# An antibody Fv against Arabidopsis MTERF1, substitution by substitution

The starting design is an antibody Fv that sits across several helices and a short loop of its target, the chloroplast transcription termination factor MTERF1 from Arabidopsis thaliana.

Target sequence: AGETSDTGILFREKLIYLQDLNVDPHKALRVNPSLRSAPISSVVSVETLLSSTGLSRPAVGRILDMFPDLLTSDPESEILPVLRFLSNEISISEQDIPKSISRCPRLLISSVDYQLRPALTFLKTLGFVGRDTITSRNTVLLVSNVERTLIPKIEYLEEGLGFTREEVAKMVVRSPALLTYSVDNNLVPKVEFFIEEMRGDVKELKRFPQYFSFSLERKIKPRHRLLKEHGILMPLSEMLKVSDGQFNHWLLELRLRSAERR

Starting design: VH: QVQLVESGGGVVRPGRSLRLSCAASGFTFDNYGINWVRQAPGKGLEWVAIISWDGYNKYYRDSVKGRFTISRDDSKNTLYLQMNSLRTEDTAVYYCARHPYIWSGYRTFGMDVWGLGTTVTVSS VL: DIVMTQSPLSLSVTPGEPASISCRSSQSLLYSNGYNYLDWYLQKPGHSPQLLIYWGSYRASGVPDRFSGSGSGTEYTLKISRVEAEDVGVYYCMQALQTPFTFGQGTKLEIK

All structures here are predicted, and each outcome is inferred from those predictions rather than measured. Binder residues carry VH or VL, and unprefixed residues belong to the target. Numbering runs sequentially along each chain.

In CDR-H1, VH Thr28, VH Asn31 and VH Tyr32 hydrogen-bond to target Glu76, while VH Asp30, VH Asn31 and, from CDR-H2, VH Trp53 meet Arg84. CDR-H3 lays VH Tyr101 against Leu49, Pro75 and Glu76, VH Trp103 against Thr53, Leu83, Ser87 and Ile97, and VH Phe109 against Thr48 and Ser52. VL aromatics cover the region around Glu47, Thr48 and Ser51.

Each design is built on and compared with the best so far, called the reference.

## Design 1: VH Tyr56→Ser, VL Ala96→His, VL Thr99→Tyr

Against the reference, these substitutions likely tie on predicted binding. None of the positions touches the target consistently, before or after. VH Tyr101 loses its backbone hydrogen bond to Ser52 at no evident cost. The starting design remains the reference.

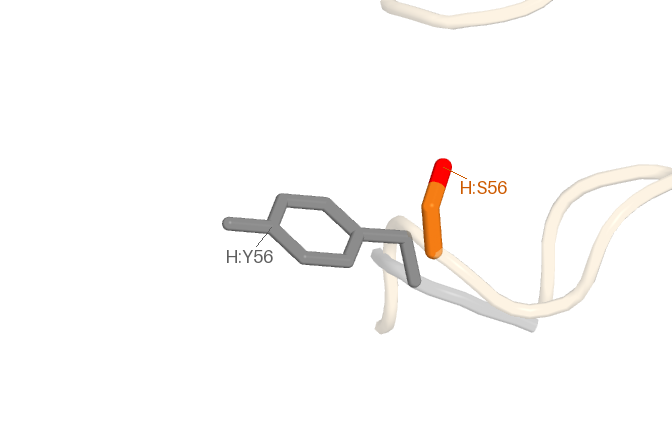
VH Tyr56→Ser, old side chain gray and new orange; target residues, blue in close-ups, are too distant to appear. The close-ups each come from a single predicted structure, whose polar contacts are dashed; a bond that most other predictions lack is treated as absent in the text.

## Design 2: VH Tyr56→Arg, VH Arg98→Lys

The model says this pair leaves the interface about as strong as before. VH Arg56 only grazes Ser87 and Asn88, and VH position 98 stays out of steady contact. Small gains and losses elsewhere may cancel, and the reference stands.

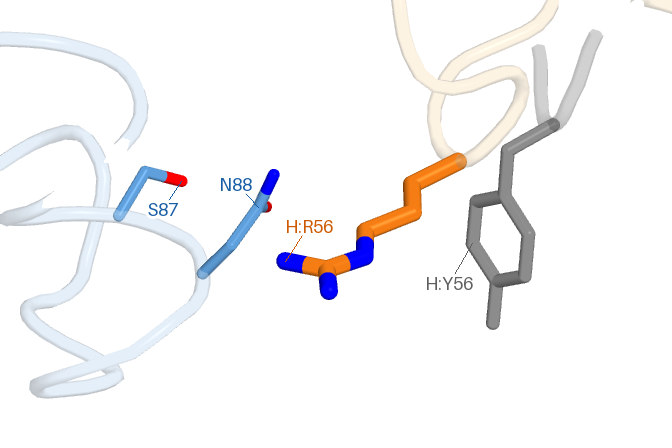
VH Tyr56→Arg with target Ser87 and Asn88.

## Design 3: VH Thr28→Lys, VH Tyr101→Lys, VL Tyr58→Trp

Under these substitutions, predicted affinity drops steeply, and they are discarded. The Fv can no longer be placed reliably, so only the old contacts offer clues. Lysine at VH position 101 puts a charge where a ring met nonpolar Leu49 and Pro75, and VL Tyr58 had hydrogen-bonded to Glu47 and Arg57. Either change could matter, as could losing the bond from VH Thr28 to Glu76.

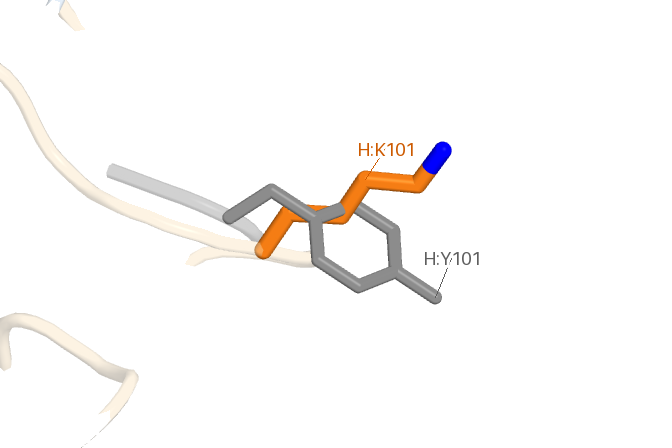
VH Tyr101→Lys, with the old binder overlaid on the new pose and no target residue near enough to draw.

## Design 4: VH Trp53→Ala, VH Trp103→Arg, VL Trp55→Tyr

Against the reference, this set likely loses heavily on predicted binding, and it is dropped. The new placement is too uncertain to interpret. The replaced tryptophans covered Arg84, the Leu83 patch, and Thr48 with Ser51, respectively, so shedding that much aromatic surface at once is a plausible cause.

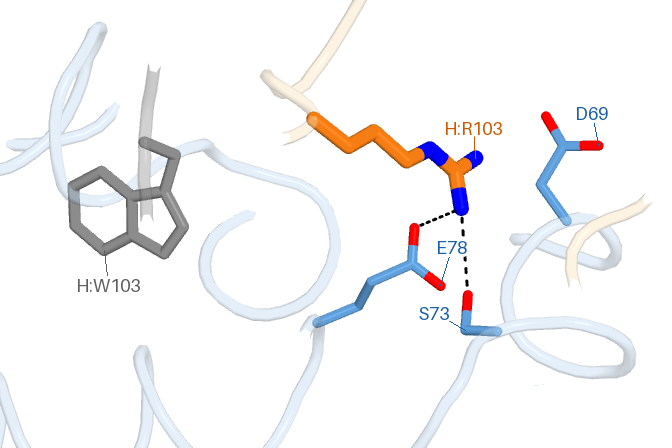
VH Trp103→Arg with target Asp69, Ser73 and Glu78, the old binder overlaid on the new pose.

## Design 5: VH Tyr56→Ser, VL Gly56→Ala, VL Ala60→Phe

The model says these substitutions strengthen the interface, and this design becomes the reference. The contacts do not explain why, since none of the old or new residues steadily meets the target. An indirect effect on CDR-L2, which holds both VL positions, is one possibility.

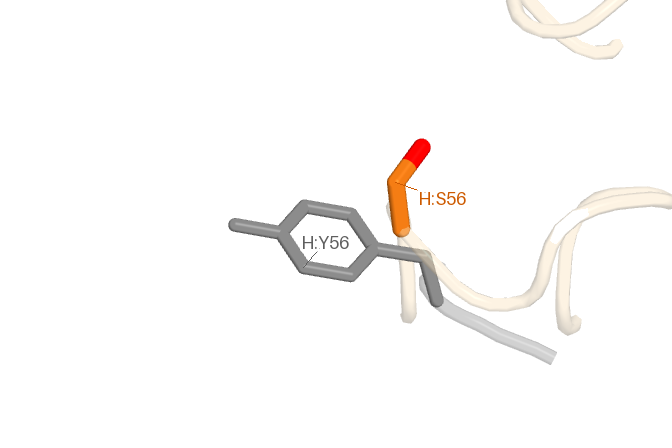
VH Tyr56→Ser, with no target residue near enough to draw.

## Design 6: VH Thr28→Tyr, VH Trp53→Tyr, VH Trp103→Ser, VH Gly105→His

Under this set, predicted affinity holds steady, so the reference stays. VH Ser103 gives up the tryptophan's packing against Thr53, Leu83 and Ser87. In possible compensation, VH Tyr28 rests on Glu76 and VH Ile102 reaches Ser52 and Leu80. VH Tyr53 keeps a ring against Arg84, while VH His105, like the glycine, only brushes Glu94.

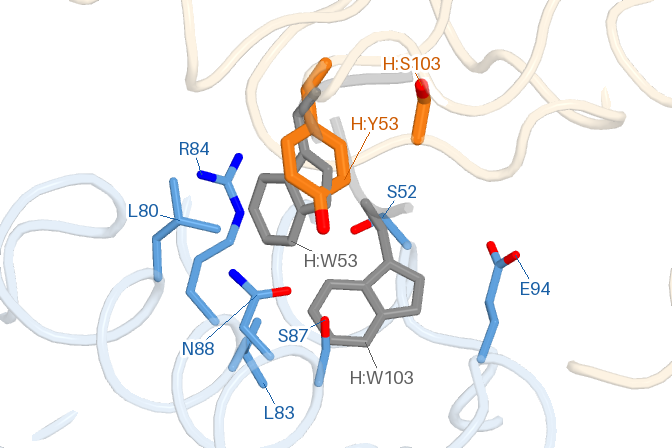
VH Trp103→Ser and VH Trp53→Tyr with target residues including Leu83, Arg84, Ser87 and Glu94.

## Design 7: VH Asn31→Tyr, VH Phe109→Tyr, VL Tyr58→Glu

Against the reference, this combination is predicted to lose by a wide margin, and it is set aside. No dependable binding arrangement emerges. VL Tyr58 had leaned on Val44 and bonded to Glu47, which a glutamate would probably repel. Tyrosine may also be too bulky where VH Asn31 met Glu76 and Leu80.

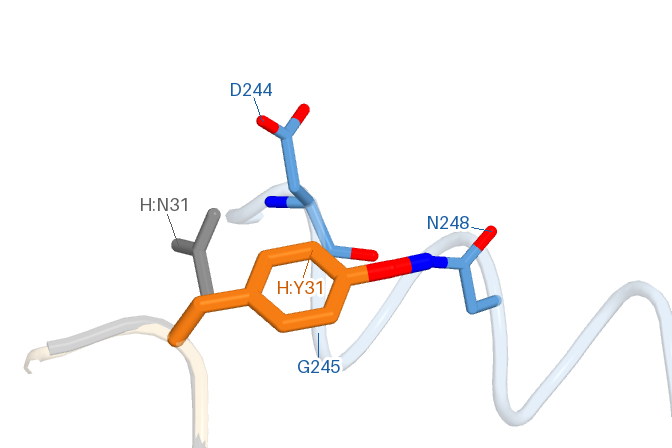
VH Asn31→Tyr with target Asp244, Gly245 and Asn248, the old binder overlaid on the new pose.

## Design 8: VH Ile102→Thr, VH Tyr106→Lys, VH Gly110→Ala, VH Met111→Phe, VH Val113→Ile

The model says these CDR-H3 substitutions strengthen the interface, and all pass into the new reference. None makes steady contact itself, but their neighbours close in on Glu94: VH Trp103 packs against it, VH Ser104 hydrogen-bonds to it and VH Arg107 forms a salt bridge. A reshaped loop may therefore outweigh the VL contacts lost at Arg57 and Glu47.

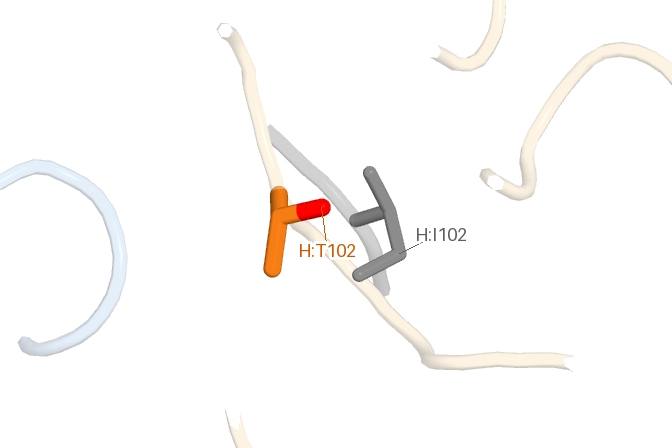
VH Ile102→Thr, with no target residue near enough to draw.

## Design 9: VH Asn57→Ser, VH Tyr101→Trp, VH Thr102→Ile

Under these substitutions, predicted affinity goes up, giving a new reference. VH Tyr101 had touched Leu49 and bonded through its backbone to Ser52. The tryptophan lacks that bond but spans Leu49, Pro75 and Leu80, a nonpolar surface suited to its larger ring. That is a plausible source of the gain, though it is not tested alone. The restored VH Ile102 skims Ser52, and VH Ser57 makes no steady contact.

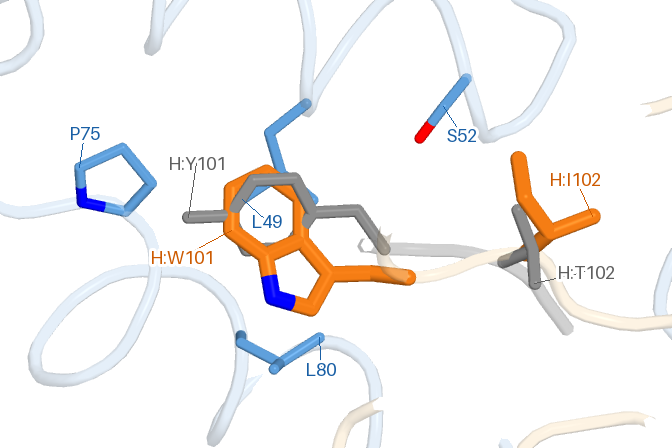
VH Tyr101→Trp and VH Thr102→Ile with target Leu49, Ser52, Pro75 and Leu80.

## Design 10: VH Trp103→Phe, VH Ser104→Thr

Against the reference, this pair likely loses slightly on predicted binding and is not kept. VH Phe103 lacks the tryptophan's broad packing here, and VH Thr104 touches Glu94 without the serine's hydrogen bonds. Its new bonds to the backbone of Ser52 and Thr53 may soften the loss.

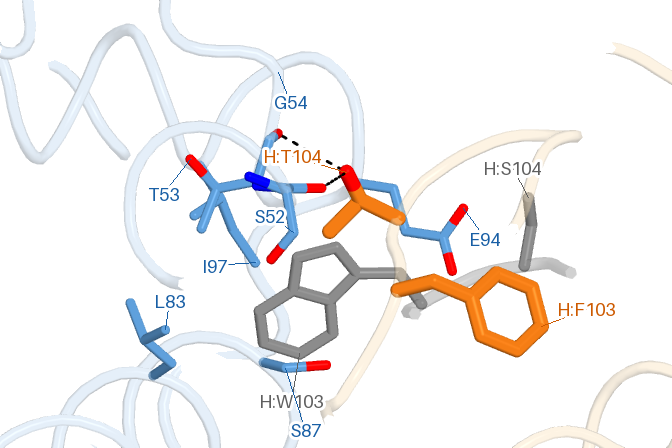
VH Trp103→Phe and VH Ser104→Thr with target residues including Ser52, Thr53, Leu83 and Glu94.

## Design 11: VH Lys58→Ile, VH Ser104→Thr

The model says this pair greatly weakens the interface, so the reference holds. VH Thr104 again forfeits the hydrogen bonds to Glu94, now without replacements, and VL Tyr54 loses its bond to Thr48. Threonine's extra methyl group may disturb the local geometry. VH position 58 has no steady contact either way, but could contribute indirectly.

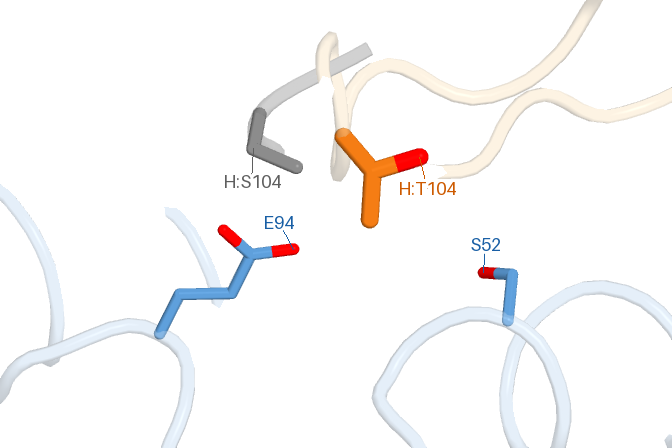
VH Ser104→Thr with target Ser52 and Glu94.

## Design 12: VH Asp30→Trp

Under this single substitution, predicted affinity probably goes down, and the aspartate stays. VH Asp30 held Arg84 through a salt bridge and a backbone hydrogen bond, whereas the uncharged tryptophan hardly reaches it. VH Trp101 also shifts from Leu49 and Pro75 toward Leu83 and Arg84. Charge pairing seems more useful here than bulk.

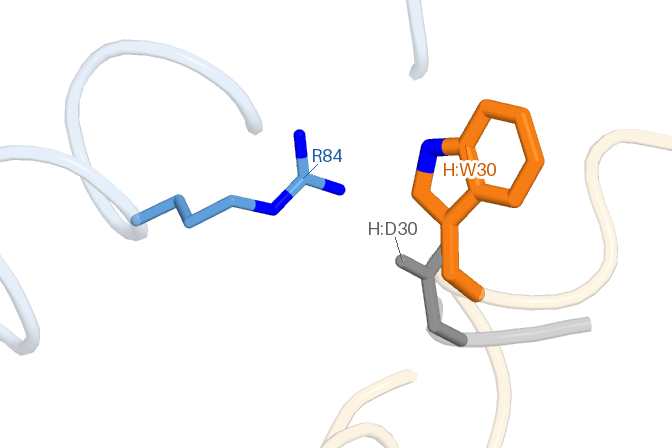
VH Asp30→Trp with target Arg84.

## Design 13: VH Ile102→Thr, VH Trp103→Phe, VH Ser104→Thr

Against the reference, this set likely loses on predicted binding and is dropped. This time VH Phe103 keeps all the tryptophan's partners, and VH Thr102 gives up only a faint touch on Ser52. Suspicion falls on VH Thr104, which once more fails to hydrogen-bond to Glu94. The bond from VL Tyr54 to Thr48 also disappears.

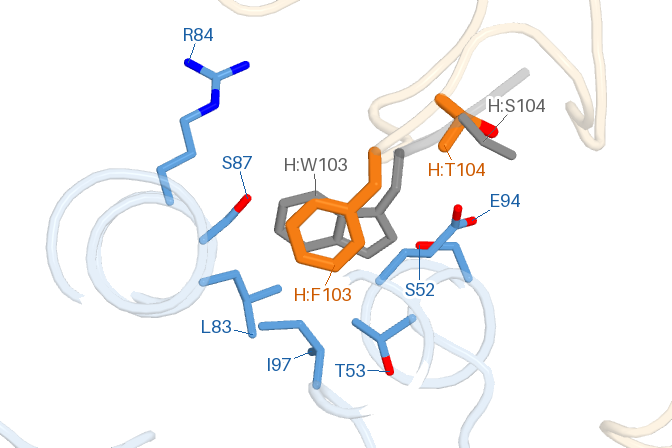
VH Trp103→Phe and VH Ser104→Thr with target residues including Thr53, Leu83, Glu94 and Ile97.

## Design 14: VH Asp54→Asn, VH Trp103→Phe

The model says this pair leaves the interface's strength essentially intact, and the reference is unchanged. VH Phe103 retains Thr53, Leu83 and Glu94 but releases Ser87 and Ile97, while VH Asn54 gains a hydrogen bond to Ser87. Phenylalanine thus appears tolerable beside VH Ser104, although new contacts could mask a cost.

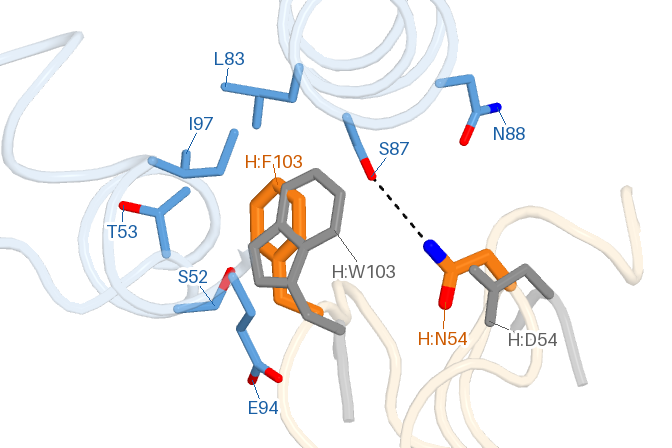
VH Trp103→Phe and VH Asp54→Asn with target residues including Thr53, Leu83, Ser87 and Glu94.

## The resulting design

Design 9 is the best overall, combining the substitutions of designs 5, 8 and 9, with VH position 102 back at isoleucine. Its predicted binding is far better than the starting design's, and its interface is modelled with moderate confidence.

Final design: VH: QVQLVESGGGVVRPGRSLRLSCAASGFTFDNYGINWVRQAPGKGLEWVAIISWDGSSKYYRDSVKGRFTISRDDSKNTLYLQMNSLRTEDTAVYYCARHPWIWSGKRTFAFDIWGLGTTVTVSS VL: DIVMTQSPLSLSVTPGEPASISCRSSQSLLYSNGYNYLDWYLQKPGHSPQLLIYWASYRFSGVPDRFSGSGSGTEYTLKISRVEAEDVGVYYCMQALQTPFTFGQGTKLEIK

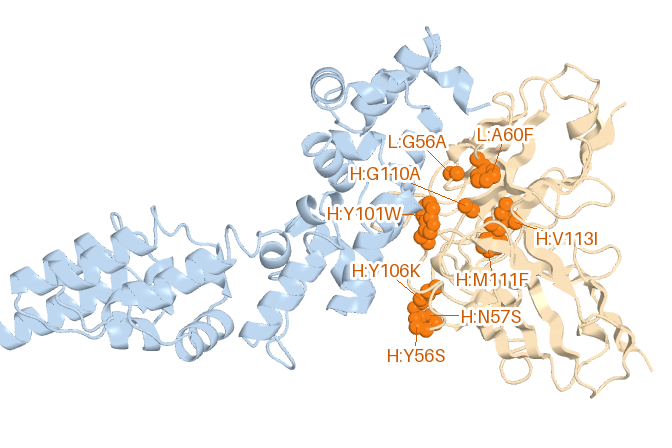
The final complex, target pale blue and binder pale orange, with side chains that differ from the start as orange spheres.

## What this target wants from a binder

The predictions favor aromatic rings on the target's nonpolar patches: tryptophan at VH position 101 over Leu49, Pro75 and Leu80, and VH Phe109 beside Thr48 and Ser52. VH Trp103 covers Leu83 and Ile97, though phenylalanine or even serine can tie alongside other changes. VL Tyr35, VL Tyr54, VL Trp55 and VL Tyr58 add packing and hydrogen bonds around Glu47, Thr48 and Ser51.

They also favor matched partners for the target's charges: acidic VH Asp30 for Arg84, hydrogen-bond donors VH Asn31 and VH Tyr32 for Glu76, and the small hydroxyl side chain of VH Ser104 for Glu94. Positions outside direct contact are worth varying too.

The predictions argue against threonine at VH position 104, probably against bulk in place of VH Asp30, and against combinations that swap contacting aromatics for charged residues. Most of these preferences come from grouped substitutions, so they are firmer for the combinations than for any single residue.